# Mutating a nanobody against exodeoxyribonuclease 7 small subunit

The target is exodeoxyribonuclease 7 small subunit from *Mesorhizobium japonicum*.

Target sequence: MAGETNEDVKAMSFEQALDALEKIVDDLERGDVPLDQSIRIYERGEALKAHCDRLLKAAEDKVEKIRLSRDGKPVGTEPLDAD

Starting nanobody, numbered sequentially along the chain: QVQLVESGGGLVQVGGSLRLSCVVSGSSFILSDVGWYRQAPGKRREMVADITDRGSTNYAGSVKGRFTISRDNAKKTSYLQMNNVKPEDTGVYYCRLTLLLDYWGQGTQVTVSS

Predicted complex (target, then binder):
Amino acid sequence: MAGETNEDVKAMSFEQALDALEKIVDDLERGDVPLDQSIRIYERGEALKAHCDRLLKAAEDKVEKIRLSRDGKPVGTEPLDAD
Amino acid sequence: QVQLVESGGGLVQVGGSLRLSCVVSGSSFILSDVGWYRQAPGKRREMVADITDRGSTNYAGSVKGRFTISRDNAKKTSYLQMNNVKPEDTGVYYCRLTLLLDYWGQGTQVTVSS
Repeated sequence: MAGETNEDVKAMSFEQALDALEKIVDDLERGDVPLDQSIRIYERGEALKAHCDRLLKAAEDKVEKIRLSRDGKPVGTEPLDAD
Repeated sequence: QVQLVESGGGLVQVGGSLRLSCVVSGSSFILSDVGWYRQAPGKRREMVADITDRGSTNYAGSVKGRFTISRDNAKKTSYLQMNNVKPEDTGVYYCRLTLLLDYWGQGTQVTVSS
């Protein structure tokens, strides 16, 4: 249980977490996950998502504050993102 | 690779109903948050509704009680049920998918006529 509670996620680099998240995405979208396991896999996906978001925002805070987007409409990205 | 396709827009009479759909391919839908935004001519794009991957919803005050957002993870589809539409609901409606990055659809036009 403890090893399956996603504690290892906190130590992952962004690349490690993204790779793990992509594997979970594949599993969930293909539907090969038994119902009793799908909740745990889903919760791990959530933990990975939150970890990736935190790392990404930390990197973006150095740069993104210079240029604020007011829409998010896909017309073109405002350059200055590190990511 | 990621595509969001909105559909269901069109002409609707004041007080009527319309259901919009957003079908997602090429990305994880089940872990993503989905949002619906709209832009009327000459106005800024505004949030209409969003639904998290866990199913929690949030609505703009101008549509609360009239619009309902939902999602069907098996079909990788989000729906926006628009009831009791008003002229101010006219605009292009965009689907937004968020998993680390934001992805946007091309939009679907909704026109409310009297």

All structures and binding effects here are computed rather than measured, and may be mistaken.

## Round 1: L31→I

The nanobody mutation L31→I, in CDR1, has a negative predicted effect. Leucine rests against target L28, Y42 and G45 and forms a backbone hydrogen bond to K49, whereas the variant has no reliable placement. Isoleucine is equally large but branches closer to the backbone, so shape probably matters here.

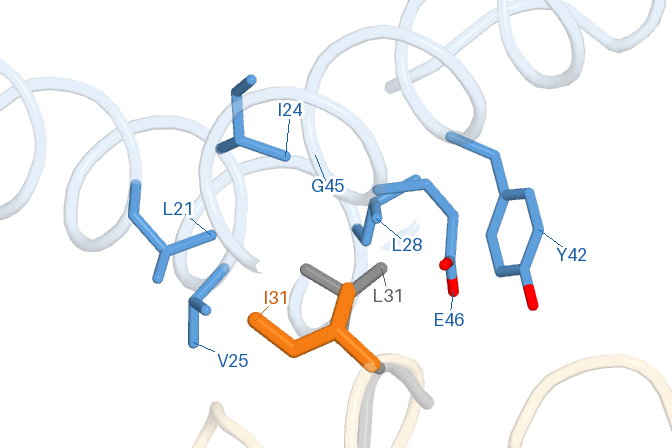
L31→I is overlaid on the parent's pose, with the old side chain gray, the new one orange and target residues, including L28, Y42 and G45, blue. The close-ups each come from a single predicted structure, whose polar contacts are dashed; a bond that most other predictions lack is treated as absent in the text.

## Round 2: I30→N

For I30→N, also in CDR1, the predicted effect is negative. Isoleucine lies against target L28 and Y42, and with asparagine the binding arrangement becomes uncertain. A polar amide is probably a poor partner for these largely nonpolar side chains.

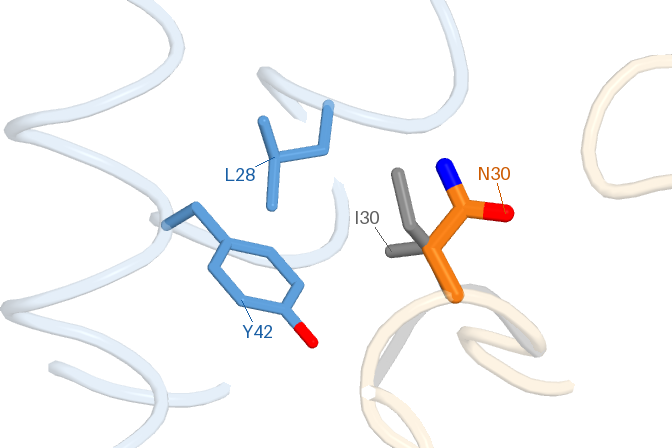
I30→N is overlaid on the parent's pose beside target L28 and Y42.

## Round 3: I30→L

At the same position, I30→L is predicted to be neutral, and the parent sequence keeps isoleucine. Leucine gives up the packing against target L28 and Y42 but makes a backbone hydrogen bond to Y42, while nanobody S27 gains one to target E29. These gains may offset the loss.

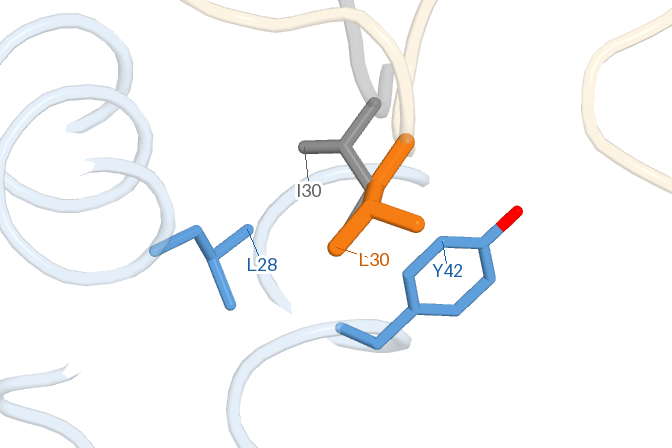
I30→L is shown with target L28 and Y42.

## Round 4: L100→F

In CDR3, L100→F gives a negative predicted effect. Leucine touches target L21 and C52, but the phenylalanine variant cannot be placed with confidence. Both side chains are hydrophobic, which suggests that the larger, rigid ring fits poorly.

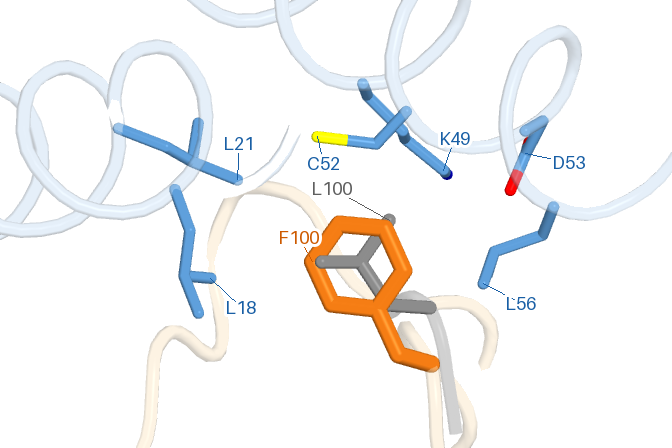
L100→F appears among target residues including L21, K49 and C52.

## Round 5: D53→H

The predicted effect of D53→H, in CDR2, is negative. The nanobody's aspartate hydrogen-bonds to target Y42 and forms a salt bridge with K49, although it sits near the similarly charged E46. Histidine leaves the complex poorly defined. Relieving the repulsion may not repay the loss of the favorable contacts.

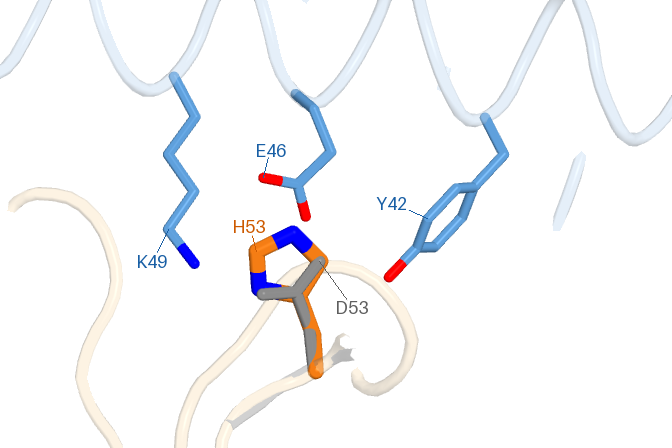
D53→H is overlaid on the parent's pose near target Y42, E46 and K49.

## Round 6: D53→Y

D53→Y also comes out negative in the prediction. No dependable arrangement replaces aspartate's contacts with target Y42 and K49. Tyrosine, like histidine, can form hydrogen bonds, so that ability seems insufficient without aspartate's compact shape or charge.

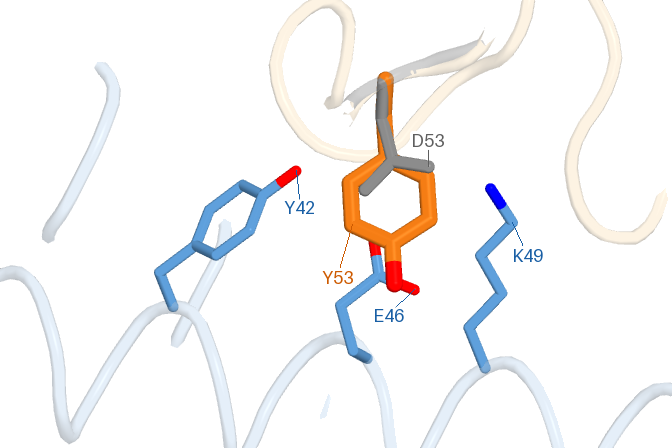
D53→Y is superimposed on the parent's pose with target Y42, E46 and K49.

## Round 7: S28→H

Back in CDR1, S28→H has a negative predicted effect. Serine sits against target V25 and makes a backbone hydrogen bond to E29. The histidine variant finds no convincing fit, perhaps because its ring crowds a loop that runs close to the target.

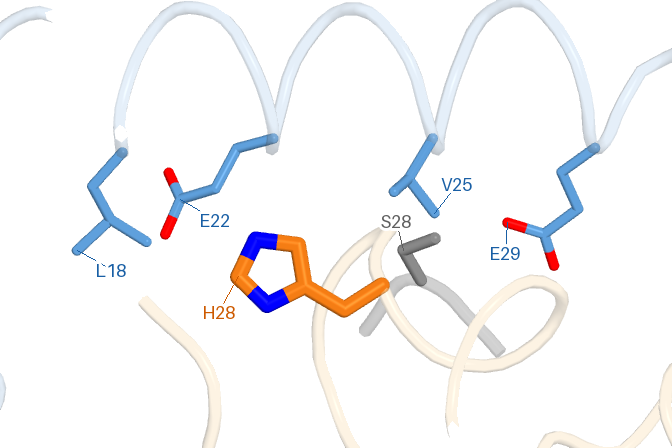
S28→H is shown with target L18, E22, V25 and E29.

## Round 8: S28→A

With S28→A, the predicted effect is again negative. The nanobody's position is too uncertain to tell whether serine's contacts with target V25 and E29 survive. Alanine is smaller than serine, so bulk cannot be the whole explanation at this site.

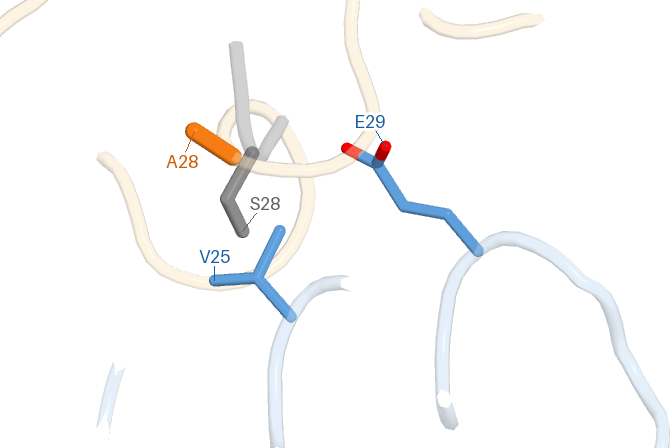
S28→A is overlaid on the parent's pose beside target V25 and E29.

## Round 9: S28→G

S28→G has a positive predicted effect and enters the parent sequence. Glycine keeps the backbone hydrogen bond to target E29 but no longer touches V25. Nanobody I30 takes over that packing and adds its own backbone hydrogen bond to E29. Meanwhile, nanobody S27 gains a hydrogen bond to target D26, and nanobody L31 loses contact with target L28.

Glycine allows backbone angles that serine, alanine and histidine disfavor, which may let the loop settle better against the target helix.

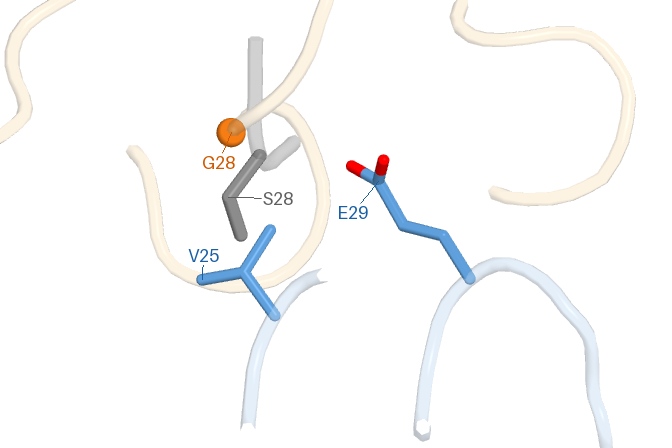
S28→G is shown with target V25 and E29.

## Round 10: L31→I, D53→T and L100→D

Combining L31→I, D53→T and L100→D, one in each CDR, produces a strongly negative predicted effect. In the parent, L31 contacts target V25, Y42, G45 and E46, nanobody D53 bonds with target Y42 and K49, and L100 touches target C52. The variant has no reliable placement.

L31→I was unfavorable alone on the earlier parent, threonine cannot form a salt bridge, and aspartate puts charge at a nonpolar contact. Any of these could contribute.

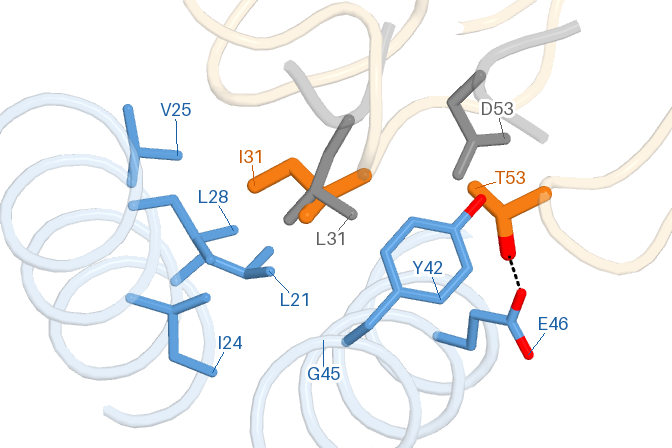
L31→I and D53→T appear with target residues including V25, Y42, G45 and E46.

## Round 11: L99→F

The predicted effect of L99→F, in CDR3, is positive, and the mutation is carried forward. Leucine rests only against target K49, while phenylalanine also reaches L21 and V25. Elsewhere, nanobody S27 loses its hydrogen bond to target D26, and target K49 loses both its backbone hydrogen bond with nanobody L31 and its salt bridge with nanobody D53. Covering more hydrophobic surface apparently outweighs these polar losses.

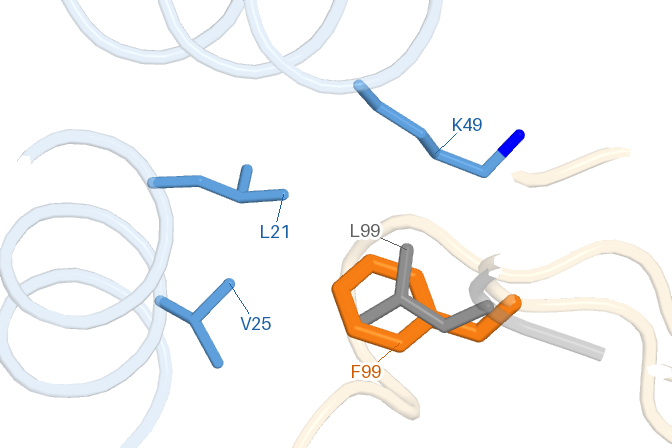
L99→F is shown with target L21, V25 and K49.

## Round 12: S27→H

For S27→H, in CDR1, the predicted effect is negative. Serine only grazes target V25, D26 and E29, whereas histidine leans on V25 and hydrogen-bonds to D26. These contacts do not explain the result, and they show that added interactions need not improve a design.

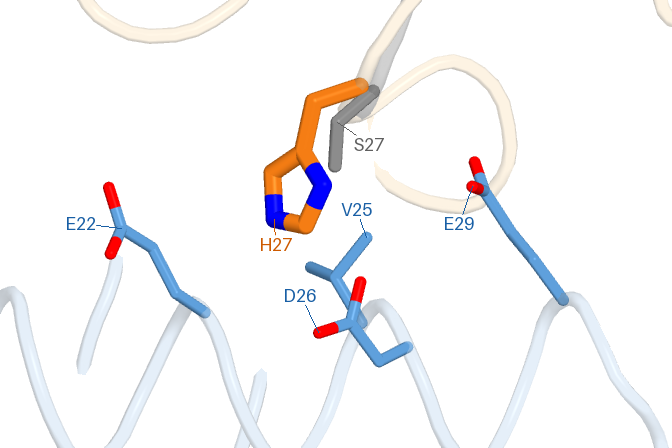
S27→H appears beside target E22, V25, D26 and E29.

## Round 13: G26→K, F29→H and D53→W

Together, G26→K and F29→H in CDR1 and D53→W in CDR2 have a strongly negative predicted effect. In the parent, G26 brushes target E29, F29 makes a backbone hydrogen bond to it, and nanobody D53 hydrogen-bonds to target Y42. No trustworthy complex emerges for the variant. Tryptophan is a plausible cause, given the other rings tried at position 53, but its effect is not isolated.

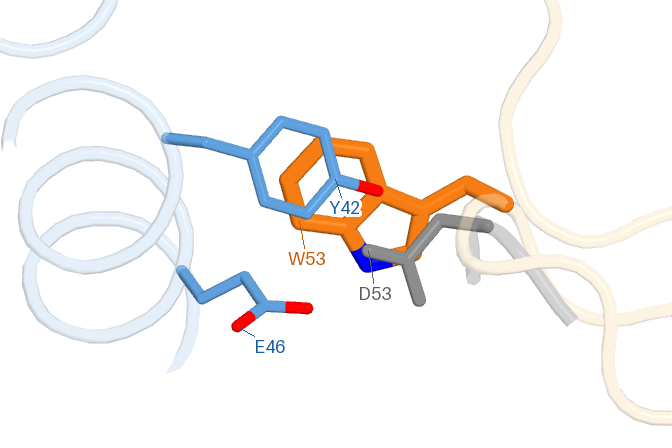
D53→W is overlaid on the parent's pose near target Y42 and E46.

## Round 14: D33→L

D33→L, in CDR1, is neutral in the prediction and is not kept. Aspartate formed a salt bridge with target K49 in the starting design, but it has no lasting target contact in the current parent. Leucine makes none either, which fits the lack of change.

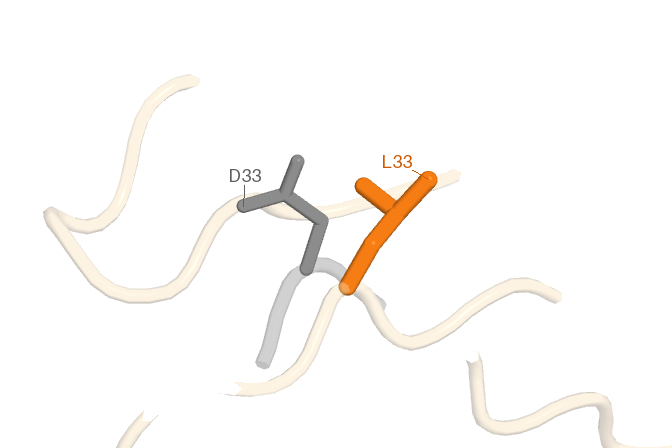
D33→L is shown with no target residue close enough to draw.

## Round 15: G26→K, D33→L and N58→D

Together, G26→K and D33→L in CDR1 and N58→D in CDR2 have a positive predicted effect, and all three join the parent sequence. Of the old residues, only G26 even skims the target, at E29, and none of the new ones touches it consistently. The contacts therefore leave the gain unexplained. D33→L was neutral alone, suggesting that at least one of the other mutations is needed, but neither can be singled out.

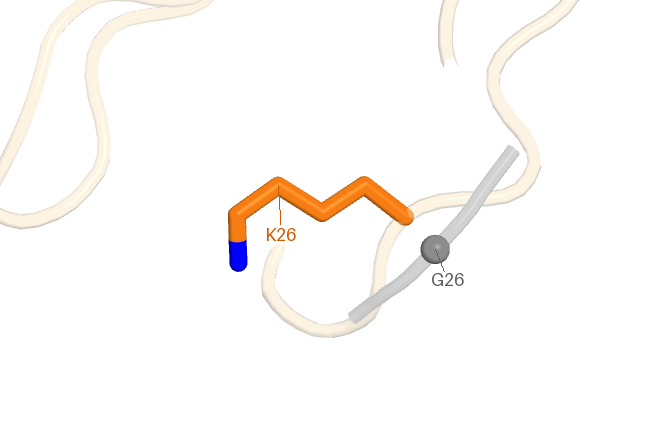
G26→K is shown with no target residue near enough to include.

## Round 16: F29→W

In CDR1, F29→W yields a strongly negative predicted effect. Phenylalanine's backbone hydrogen bond to target E29 gives way to a glancing contact. E29 also loses its backbone hydrogen bond with nanobody I30 and its salt bridge with framework K76, and nanobody R54 stops packing against target Y42.

Nanobody L31, D53 and L100 gain packing against target E46, Y42 and C52, respectively, apparently without compensating. The larger ring may shift CDR1 and disrupt the network around E29.

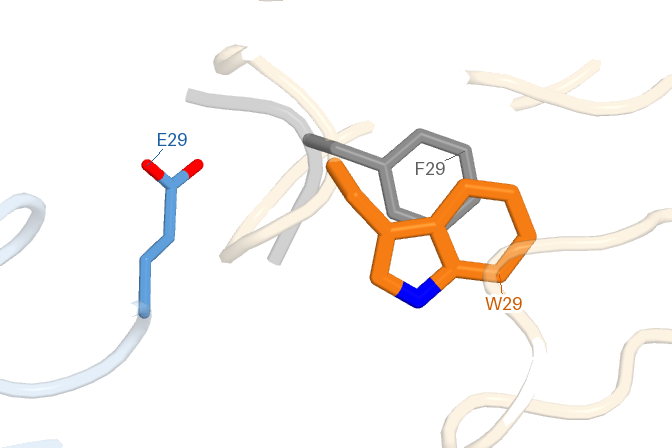
F29→W is shown beside target E29.

## Round 17: F99→I

The predicted effect of F99→I, in CDR3, is strongly negative. Phenylalanine spans target L21, V25 and K49, while the isoleucine variant has no well-defined position. Shorter reach is a likely factor. Since leucine supported a defined complex earlier, isoleucine's branching may matter too.

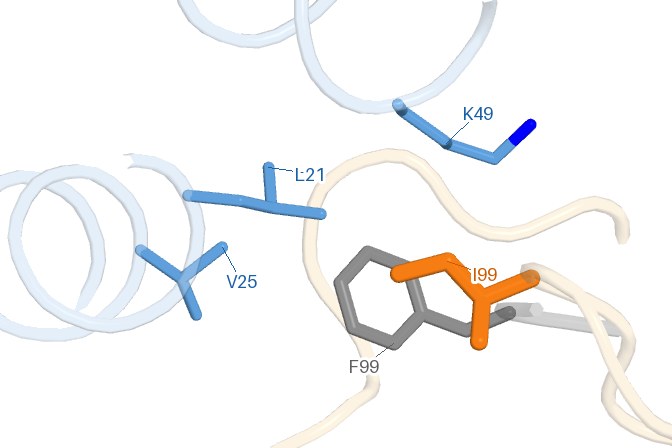
F99→I is overlaid on the parent's pose with target L21, V25 and K49.

## The resulting nanobody

The best design is the parent sequence from round 15, carrying G26→K, S28→G, D33→L, N58→D and L99→F. It is predicted to be far better than the starting nanobody, and its interface is modelled with confidence.

Final sequence: QVQLVESGGGLVQVGGSLRLSCVVSKSGFILSLVGWYRQAPGKRREMVADITDRGSTDYAGSVKGRFTISRDNAKKTSYLQMNNVKPEDTGVYYCRLTFLLDYWGQGTQVTVSS

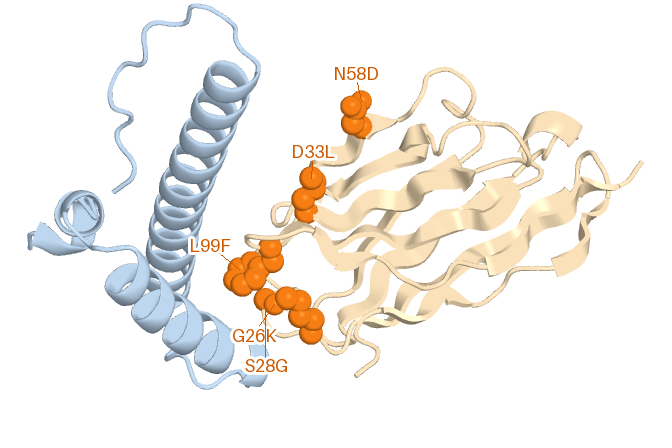
The final complex shows the target in pale blue and the nanobody in pale orange, with side chains that differ from the start as orange spheres.

## What this target wants from a binder

The predictions favor a CDR1 that holds target E29 through backbone hydrogen bonds from positions 28 to 30, supported by a salt bridge from nanobody K76. Glycine does best at 28, and phenylalanine is preferred to tryptophan at 29. Position 30 favors a hydrophobic isoleucine or leucine, and position 31 favors leucine against target Y42 and G45.

In CDR2, aspartate is preferred at 53, where it hydrogen-bonds to target Y42 despite the nearby E46. Nanobody R54, which was never varied, packs against Y42 and pairs with E46. In CDR3, the predictions favor phenylalanine at 99 across target L21, V25 and K49, with leucine at 100 beside L21. Nanobody K26, L33 and D58 help as a group, without a clear interface role.

The predictions argue against isoleucine at 31 or 99, asparagine at 30, histidine at 27, alanine or histidine at 28, and the aromatic rings tried at 53 and 100. Added bulk seems useful where it reaches more hydrophobic surface, and costly where it disturbs the bonds around target E29.